Biochemist: The target is a Cupin 2 conserved barrel domain-containing protein from Gammaproteobacteria.

Target sequence: MMKYTLLSALLITSTSSFAATKAKKEILLDNADVEVIRATYPAGSESGVHTHIYANRVVYFVKGGKLAITPEDTSKPVRIITVKDGQTLYMPGGTHNVKNIGNSEIIIVETEIKNSKL

Starting minibinder: QREEDVRTFDRLLRGASSPVDAYRNAVELREIAVRSLRSALEAGDESAYPPGMEGQAREALRLLERATRRFQAELRRREAQ

Folding the sequences together gives this model.
């Protein structure tokens, strides 16, 4: 004869998730042609998953550093980029998360070009 | 040129004293970014864009350079008010 032992596995899931520090975004200019945004990434901060609906943007690094760009599309690789102060990159649109994986603040000015959408 | 542009960006990012100054600063920040991209492309710097995307980067530059006259005209209009 089998005895059933009522063992309540008390699973205390302490979900102490510290929300990662979020990058701060400020719209500097928005017209029919472009949107200009300043984004400030404290060390270890991230944007959160977001979508750039326009096909083209130009990103100027006021303060450079090291970023990890994680596409939402898991078939695509994470991109690690290291960028100097004053460097400019062309970047396409898409859905991704951006994390400052360096030890210093990153400050960028993005110009989104409204001529076409993804 | 790059060091001067970074110092200019730092000054402009500290803010503006009026709505016209804020617009002027945003236009200037954009113009510096456009100039920086132009210089990278003219130097053949392939790190300025993802692999295979040189054509898109050059088209983006062309579009932004075309828009420059419109931004400067709008700035002049705001400054006259």
């Amino acid at each position: 004869m089998m005895k059933y032992t009522l063992l309540s596995a008390l699973l205390i899931t302490s979900t102490s998730s510290f929300a990662a520090t979020k990058a701060k975004k400020e719209i500097l200019l928005d017209n029919a042609d472009v949107e200009v945004i300043r984004a400030t990434y404290p060390a270890g901060s991230e944007s959160g998953v977001h979508t750039h609906i326009y096909a083209n943007r130009v990103v100027y690094f006021v303060k450079g550093g090291k970023l990890a760009i994680t596409p939402e599309d898991t078939s695509k690789p994470v991109r690690i980029i290291t960028v100097k102060d004053g460097q400019t990159l062309y970047m396409p649109g898409g859905t991704h998360n951006v994390k400052n994986i360096g030890n210093s603040e990153i400050i960028i000015v993005e110009t989104e070009i409204k001529n076409s959408k993804l | 040129q790059r060091e001067e542009d970074v110092r200019t960006f730092d000054r402009l990012l500290r803010g503006a004293s009026s709505p016209v100054d804020a617009y002027r600063n945003a236009v200037e920040l954009r113009e510096i970014a456009v100039r920086s991209l132009r210089s990278a492309l003219e130097a053949g710097d392939e790190s300025a864009y993802p692999p295979g995307m040189e054509g898109q980067a050059r088209e983006a530059l062309r579009l932004l350079e075309r828009a420059t006259r419109r931004f400067q005209a709008e700035l002049r209009r705001r400054e006259a008010q």

The structures and binding effects here all come from computation rather than measurement.

I'm thinking about A48Y for the binder. Is it worth it?

Structural biologist: Probably not; binding is predicted to fall sharply. The backbone of this loop residue hydrogen-bonds to that of target Y90 either way. Tyrosine adds contact with target Q87 and T88, but binder S36 loses its packing against target Y60, and binder L37 against T88. The ring may push helix 2 out of place.

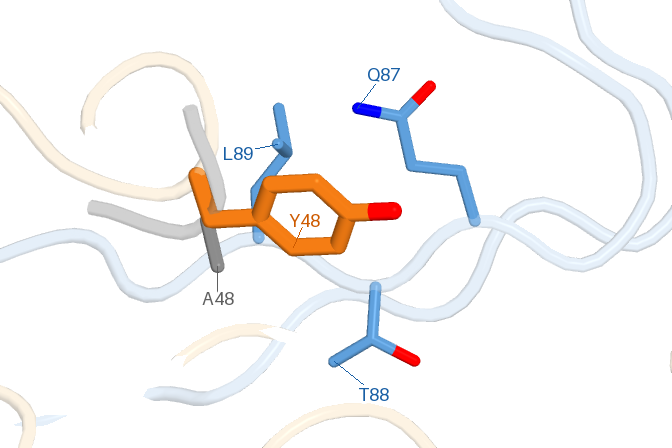
A48Y is shown with the old side chain in gray, the new one in orange, and target Q87, T88 and L89 in blue. Throughout, dashed lines are the polar contacts of just the one model drawn; only those that persist from model to model count as bonds in the text.

Biochemist: Does the M53I variant bind less well than the starting design?

Structural biologist: Yes, it is predicted to bind far less well. Both side chains reach from the loop to target Y90 and P92. Elsewhere, some contacts form while binder R30 leaves target T111, which hardly explains so large a drop. Branched isoleucine may fit less comfortably than flexible methionine.

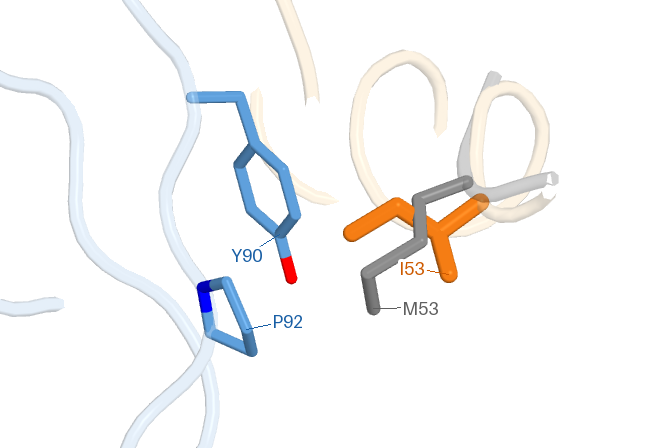
M53I is shown with target Y90 and P92.

Biochemist: After A60I, how well does this binder bind?

Structural biologist: Probably less well than before. This helix 3 alanine rests against target Y90, and isoleucine also reaches N56 and I113. However, binder L13 loses target V62, and binder R30 loses target V36 and T111. Extra bulk here may prop the surfaces apart.

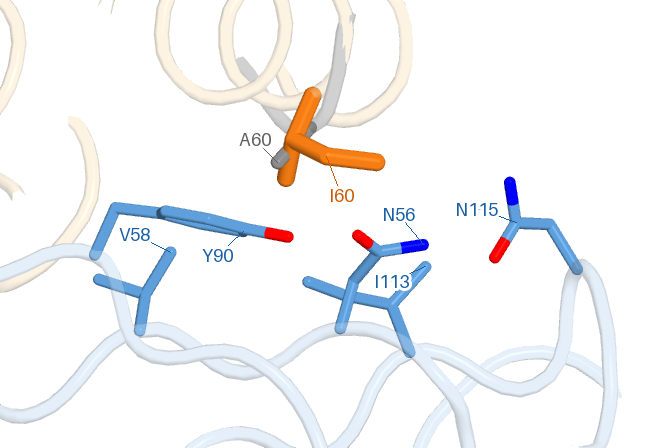
A60I is shown among target N56, V58, Y90, I113 and N115.

Biochemist: How would A33Y change engagement with the target?

Structural biologist: It leaves predicted engagement about unchanged, so the start remains the working design. On helix 2, tyrosine keeps alanine's contact with target Y60 and adds packing and a hydrogen bond to T111. Binder A26 loses target L28, though, and binder R30 loses target V36 and T111, perhaps cancelling the benefit.

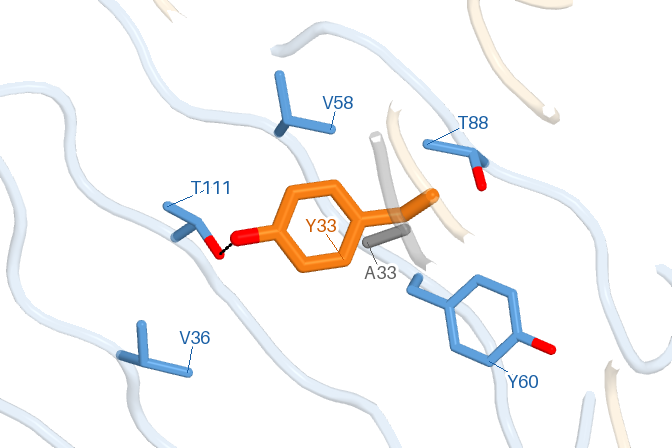
A33Y is shown among target V36, V58, Y60, T88 and T111.

Biochemist: In what direction, if any, would R30M move binding?

Structural biologist: Upward, by prediction, and R30M enters the working design. The helix 2 arginine lies against target V36 and T111, whereas methionine meets V34. An uncharged chain plausibly suits these valine-rich strands better, since burying a charge is costly. Binder D5 also gains a hydrogen bond to target Y60, and binder L13 trades target V62 for L28, while binder V6 and Y23 lose contacts.

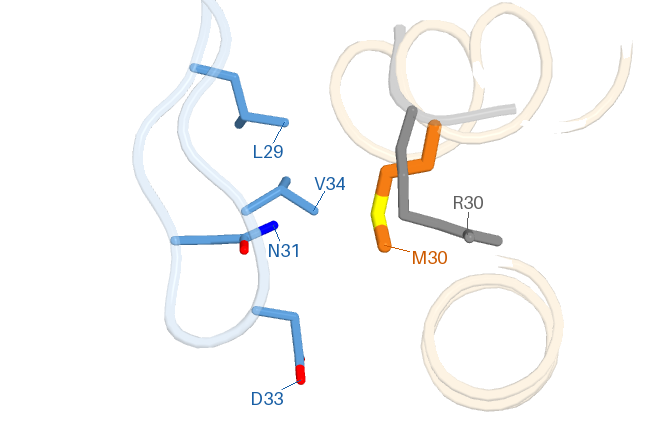
R30M is shown with target L29, N31, D33 and V34, the old binder overlaid on the new pose.

Biochemist: Would F71A be worth adding?

Structural biologist: Probably, yes. A gain in binding is predicted, and it is carried forward. In the working design, this helix 3 phenylalanine sits against target N31 and D33, polar company for an oily ring. Alanine only grazes N31, but binder Y23, A26 and L29 now meet target L29, L28 and V109, respectively. Removing the ring may let helix 2 settle, outweighing lost contacts from binder R2 and D5.

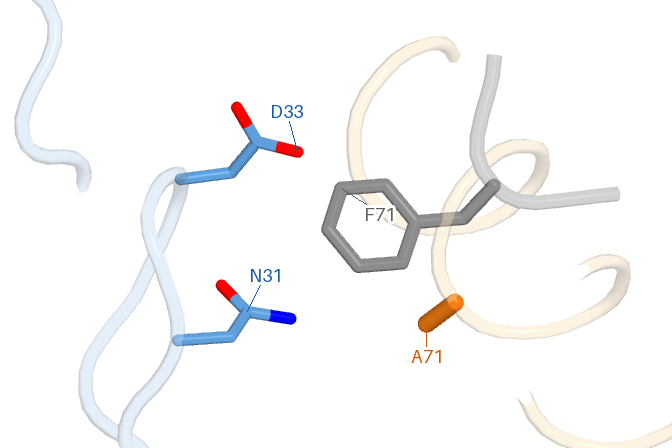
F71A is shown with target N31 and D33.

Biochemist: Does P50W bind less well than this working design?

Structural biologist: No, about as well in the prediction, and proline stays. The loop proline touches target Y90 and P92. Tryptophan gives up Y90 and spreads across target I69, R79, I81, M91 and P92, a wider footprint with no evident benefit.

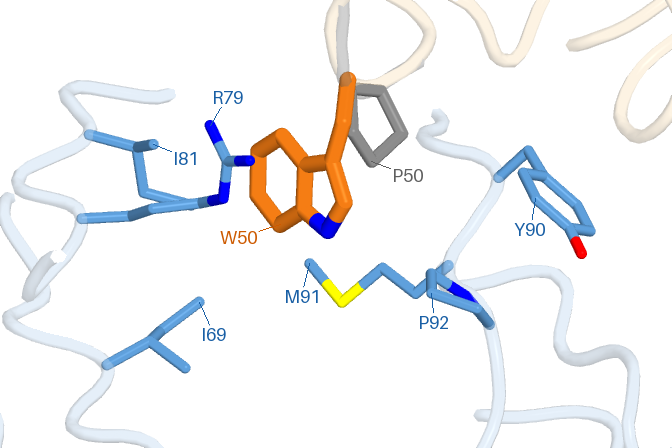
P50W is shown among target I69, R79, I81, Y90, M91 and P92.

Biochemist: How well does the binder bind after D10R?

Structural biologist: Probably about as well as before, so it isn't kept. The helix 1 aspartate has no consistent partner. Arginine forms a salt bridge with target D85, touches V62 and hydrogen-bonds to its backbone. Meanwhile, binder L29 loses target V109, and binder S36 loses its bond to the target T88 backbone. The new polar contacts may only just repay those losses and the cost of shedding water.

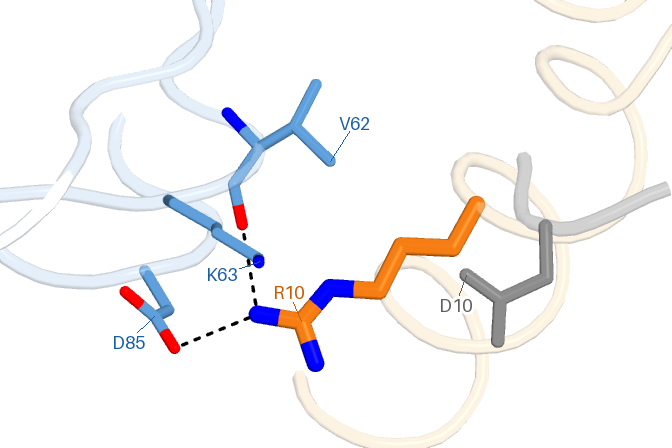
D10R is shown with target V62, K63 and D85.

Biochemist: What would L37P do to engagement?

Structural biologist: It greatly weakens predicted engagement. Leucine contacts target V58, while proline touches T88 instead. Besides giving up that hydrophobic contact, proline lacks the backbone hydrogen a helix relies on, so it may distort helix 2.

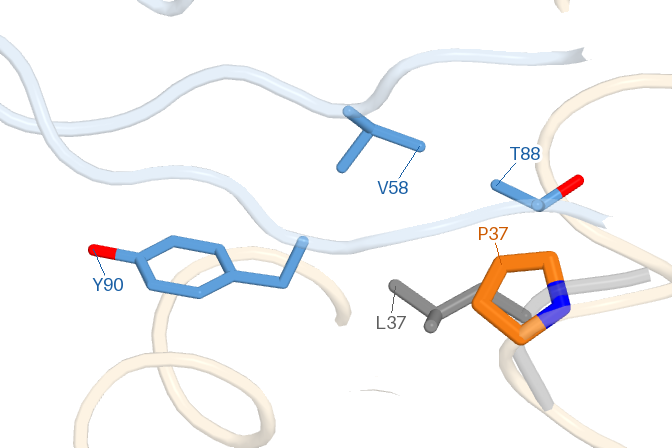
L37P is shown with target V58, T88 and Y90.

Biochemist: Which way, if any, would S36N move binding?

Structural biologist: Predicted binding stays put, and serine remains. From helix 2, serine hydrogen-bonds to the backbones of target G86 and T88 and to the T88 side chain. Asparagine trades the T88 backbone bond for packing on that residue and keeps the others, apparently an even exchange.

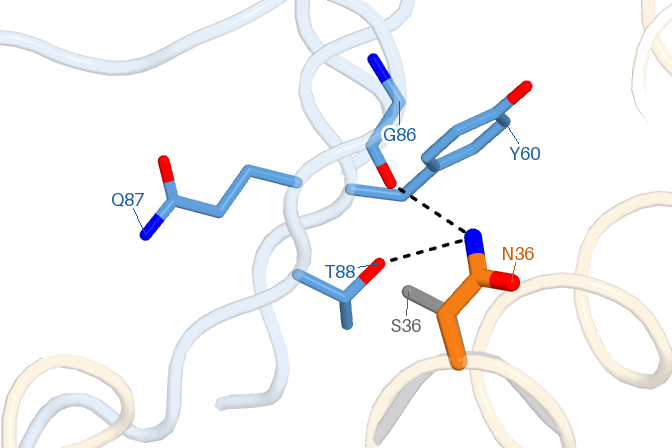
S36N is shown with target Y60, G86, Q87 and T88.

Biochemist: Is L13S worth making?

Structural biologist: Not for binding; no change is expected. In this working design, the helix 1 leucine only brushes target R38, and serine has no lasting contact. There seems to be little to lose, but leucine is retained.

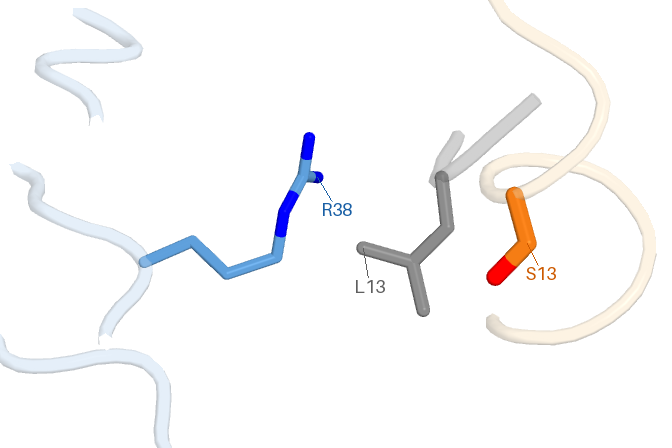
L13S is shown with target R38.

Biochemist: Does R70H bind less well than the working design?

Structural biologist: No, it is expected to bind about as well, and arginine stays. On helix 3, arginine lies against target D33 and forms a salt bridge with it. Histidine offers D33 a hydrogen bond instead, suggesting that a polar partner suffices without a full charge.

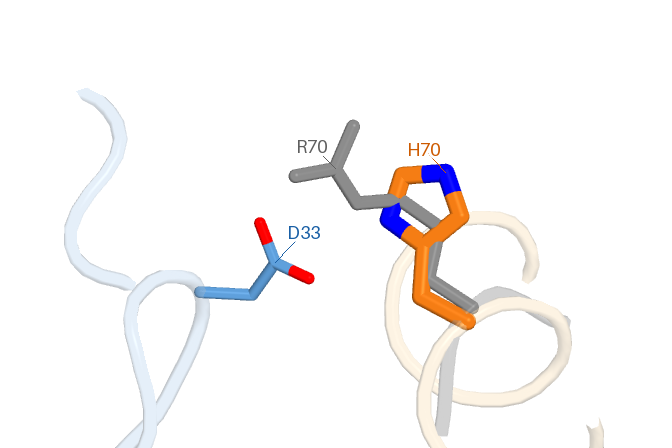
R70H is shown with target D33.

Biochemist: After Q56F, how well does it bind?

Structural biologist: Probably much as before, so glutamine remains. Either side chain leans from helix 3 onto target Y90. Aromatic rings can pair favorably, but this one finds no additional partner and seems to add nothing.

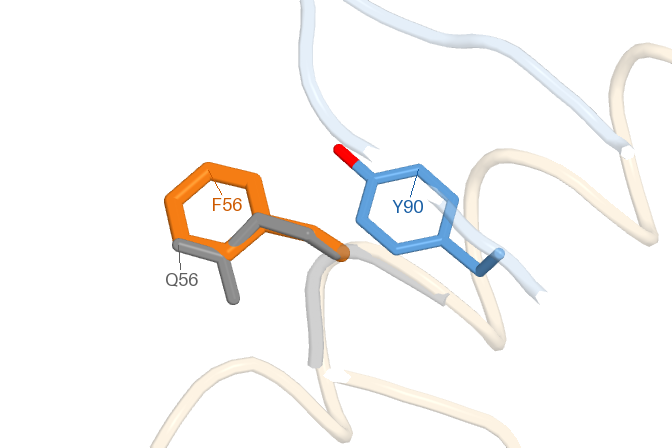
Q56F is shown with target Y90.

Biochemist: How would S47D change engagement?

Structural biologist: It leaves modelled engagement about the same and isn't adopted. The loop serine hydrogen-bonds to target Q87, whereas aspartate merely skims target L89. Binder S36 also loses its bond to the target T88 backbone. Neither bond appears to contribute much.

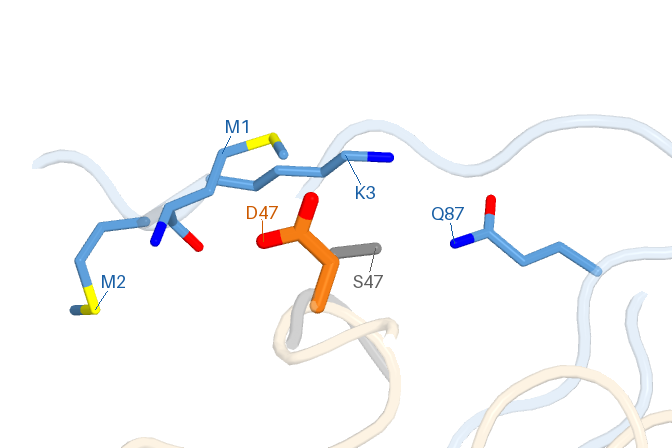
S47D is shown with target M1, M2, K3 and Q87.

Biochemist: In what direction, if any, would F9A move binding?

Structural biologist: Upward in the prediction, so it joins R30M and F71A in the working design. Both phenylalanine and alanine touch target V62, and the gains lie elsewhere on helix 1. Binder R2 meets target G86, binder V6 meets target D85, and the binder L13 backbone hydrogen-bonds to target R38. The smaller residue may let the whole helix sit closer.

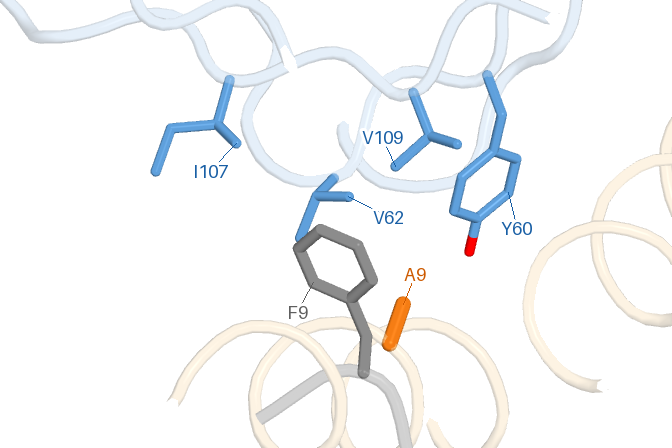
F9A is shown among target Y60, V62, I107 and V109.

Biochemist: What about P50F? Is that worthwhile?

Structural biologist: Not for binding; no real change is predicted. Phenylalanine exchanges proline's contacts with target Y90 and P92 for R79, L89 and M91. As in the tryptophan round, a ring finds other partners without an apparent advantage, so proline stays.

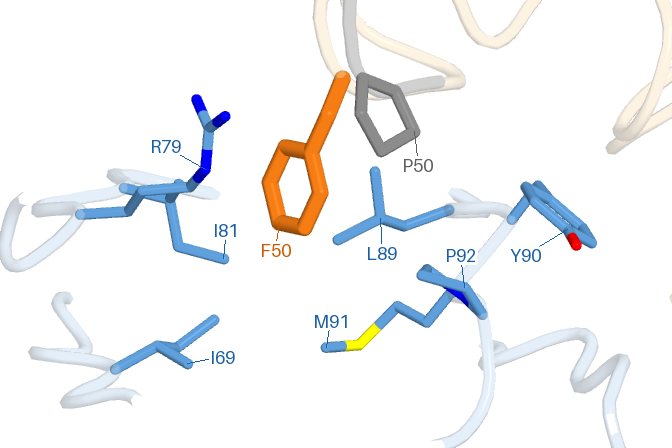
P50F is shown among target residues including R79, L89, Y90, M91 and P92.

Biochemist: Does S47N bind less well than the working design?

Structural biologist: No, computed binding is about equal, and serine is kept. Serine now makes only glancing contact with target Q87 and L89, and asparagine only with L89. Together with S47D, that suggests a peripheral position.

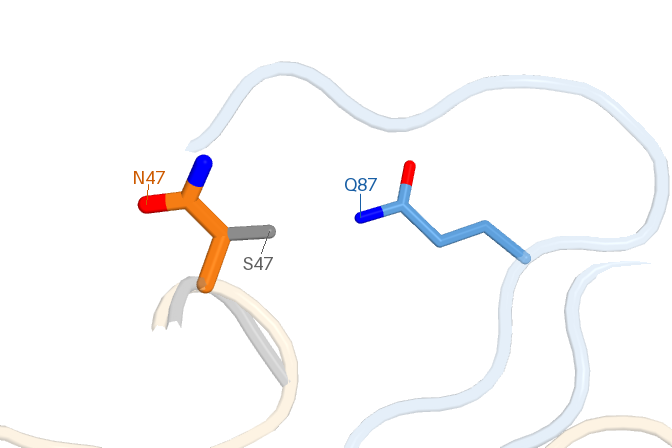
S47N is shown with target Q87.

Biochemist: How well does the binder bind after S36A?

Structural biologist: Probably about as well as before, so the working design is unchanged. Alanine keeps serine's contact with target Y60 but cannot make its hydrogen bonds to the target G86 backbone and T88. Those bonds may be worth little more than the bonds to water they replace.

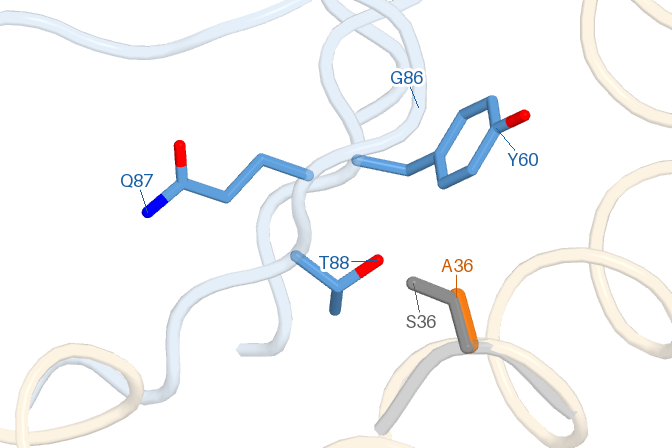
S36A is shown with target Y60, G86, Q87 and T88.

Biochemist: How would Q56L affect engagement?

Structural biologist: Predicted engagement is essentially unchanged, and glutamine stays. Leucine touches target Y90 as glutamine does, while binder P50 loses target P92. As with phenylalanine, a more hydrophobic side chain brings no evident reward here.

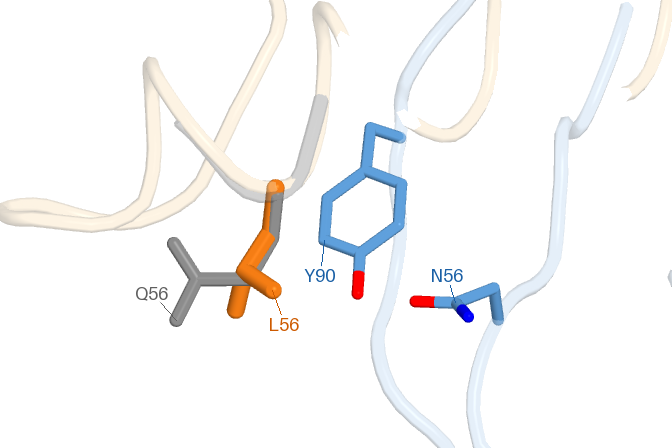
Q56L is shown with target N56 and Y90.

Biochemist: Which design ranks best overall?

Structural biologist: The one carrying the substitutions F9A, R30M and F71A. It is predicted to bind far better than the start, and its interface is modelled with confidence.

Its sequence: QREEDVRTADRLLRGASSPVDAYRNAVELMEIAVRSLRSALEAGDESAYPPGMEGQAREALRLLERATRRAQAELRRREAQ

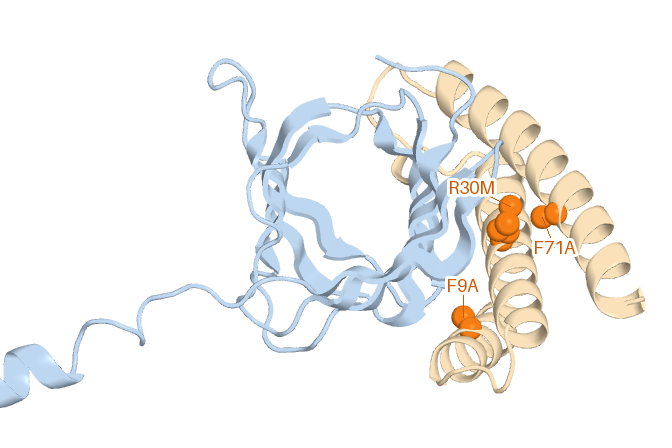
The whole final complex is shown with the target in pale blue, the binder in pale orange, and side chains that differ from the start as orange spheres.

Biochemist: So what does this target want from a binder?

Structural biologist: The predictions favor a close, mostly hydrophobic fit against its strands. On helix 2, that means uncharged M30 over target V34 and V36, I32 against target Y60, and L37 against target V58 and T88. They favor alanine over phenylalanine at binder positions 9 and 71, probably because it lets other residues reach the surface.

Target Y90 is another focus. Binder A48 pairs with its backbone, and binder Y49, P50, M53, Q56, A57 and A60 gather around it. Here the predictions favor small residues at 48 and 60, and methionine over isoleucine at 53.

Binder positions 10, 13, 33, 36, 47, 50, 56 and 70 tolerate the substitutions tried, and added hydrogen bonds or salt bridges there bring no predicted gain. The things to avoid are proline at 37, branching at 53, and bulk at 48 or 60 that adds local contacts at the expense of the wider fit.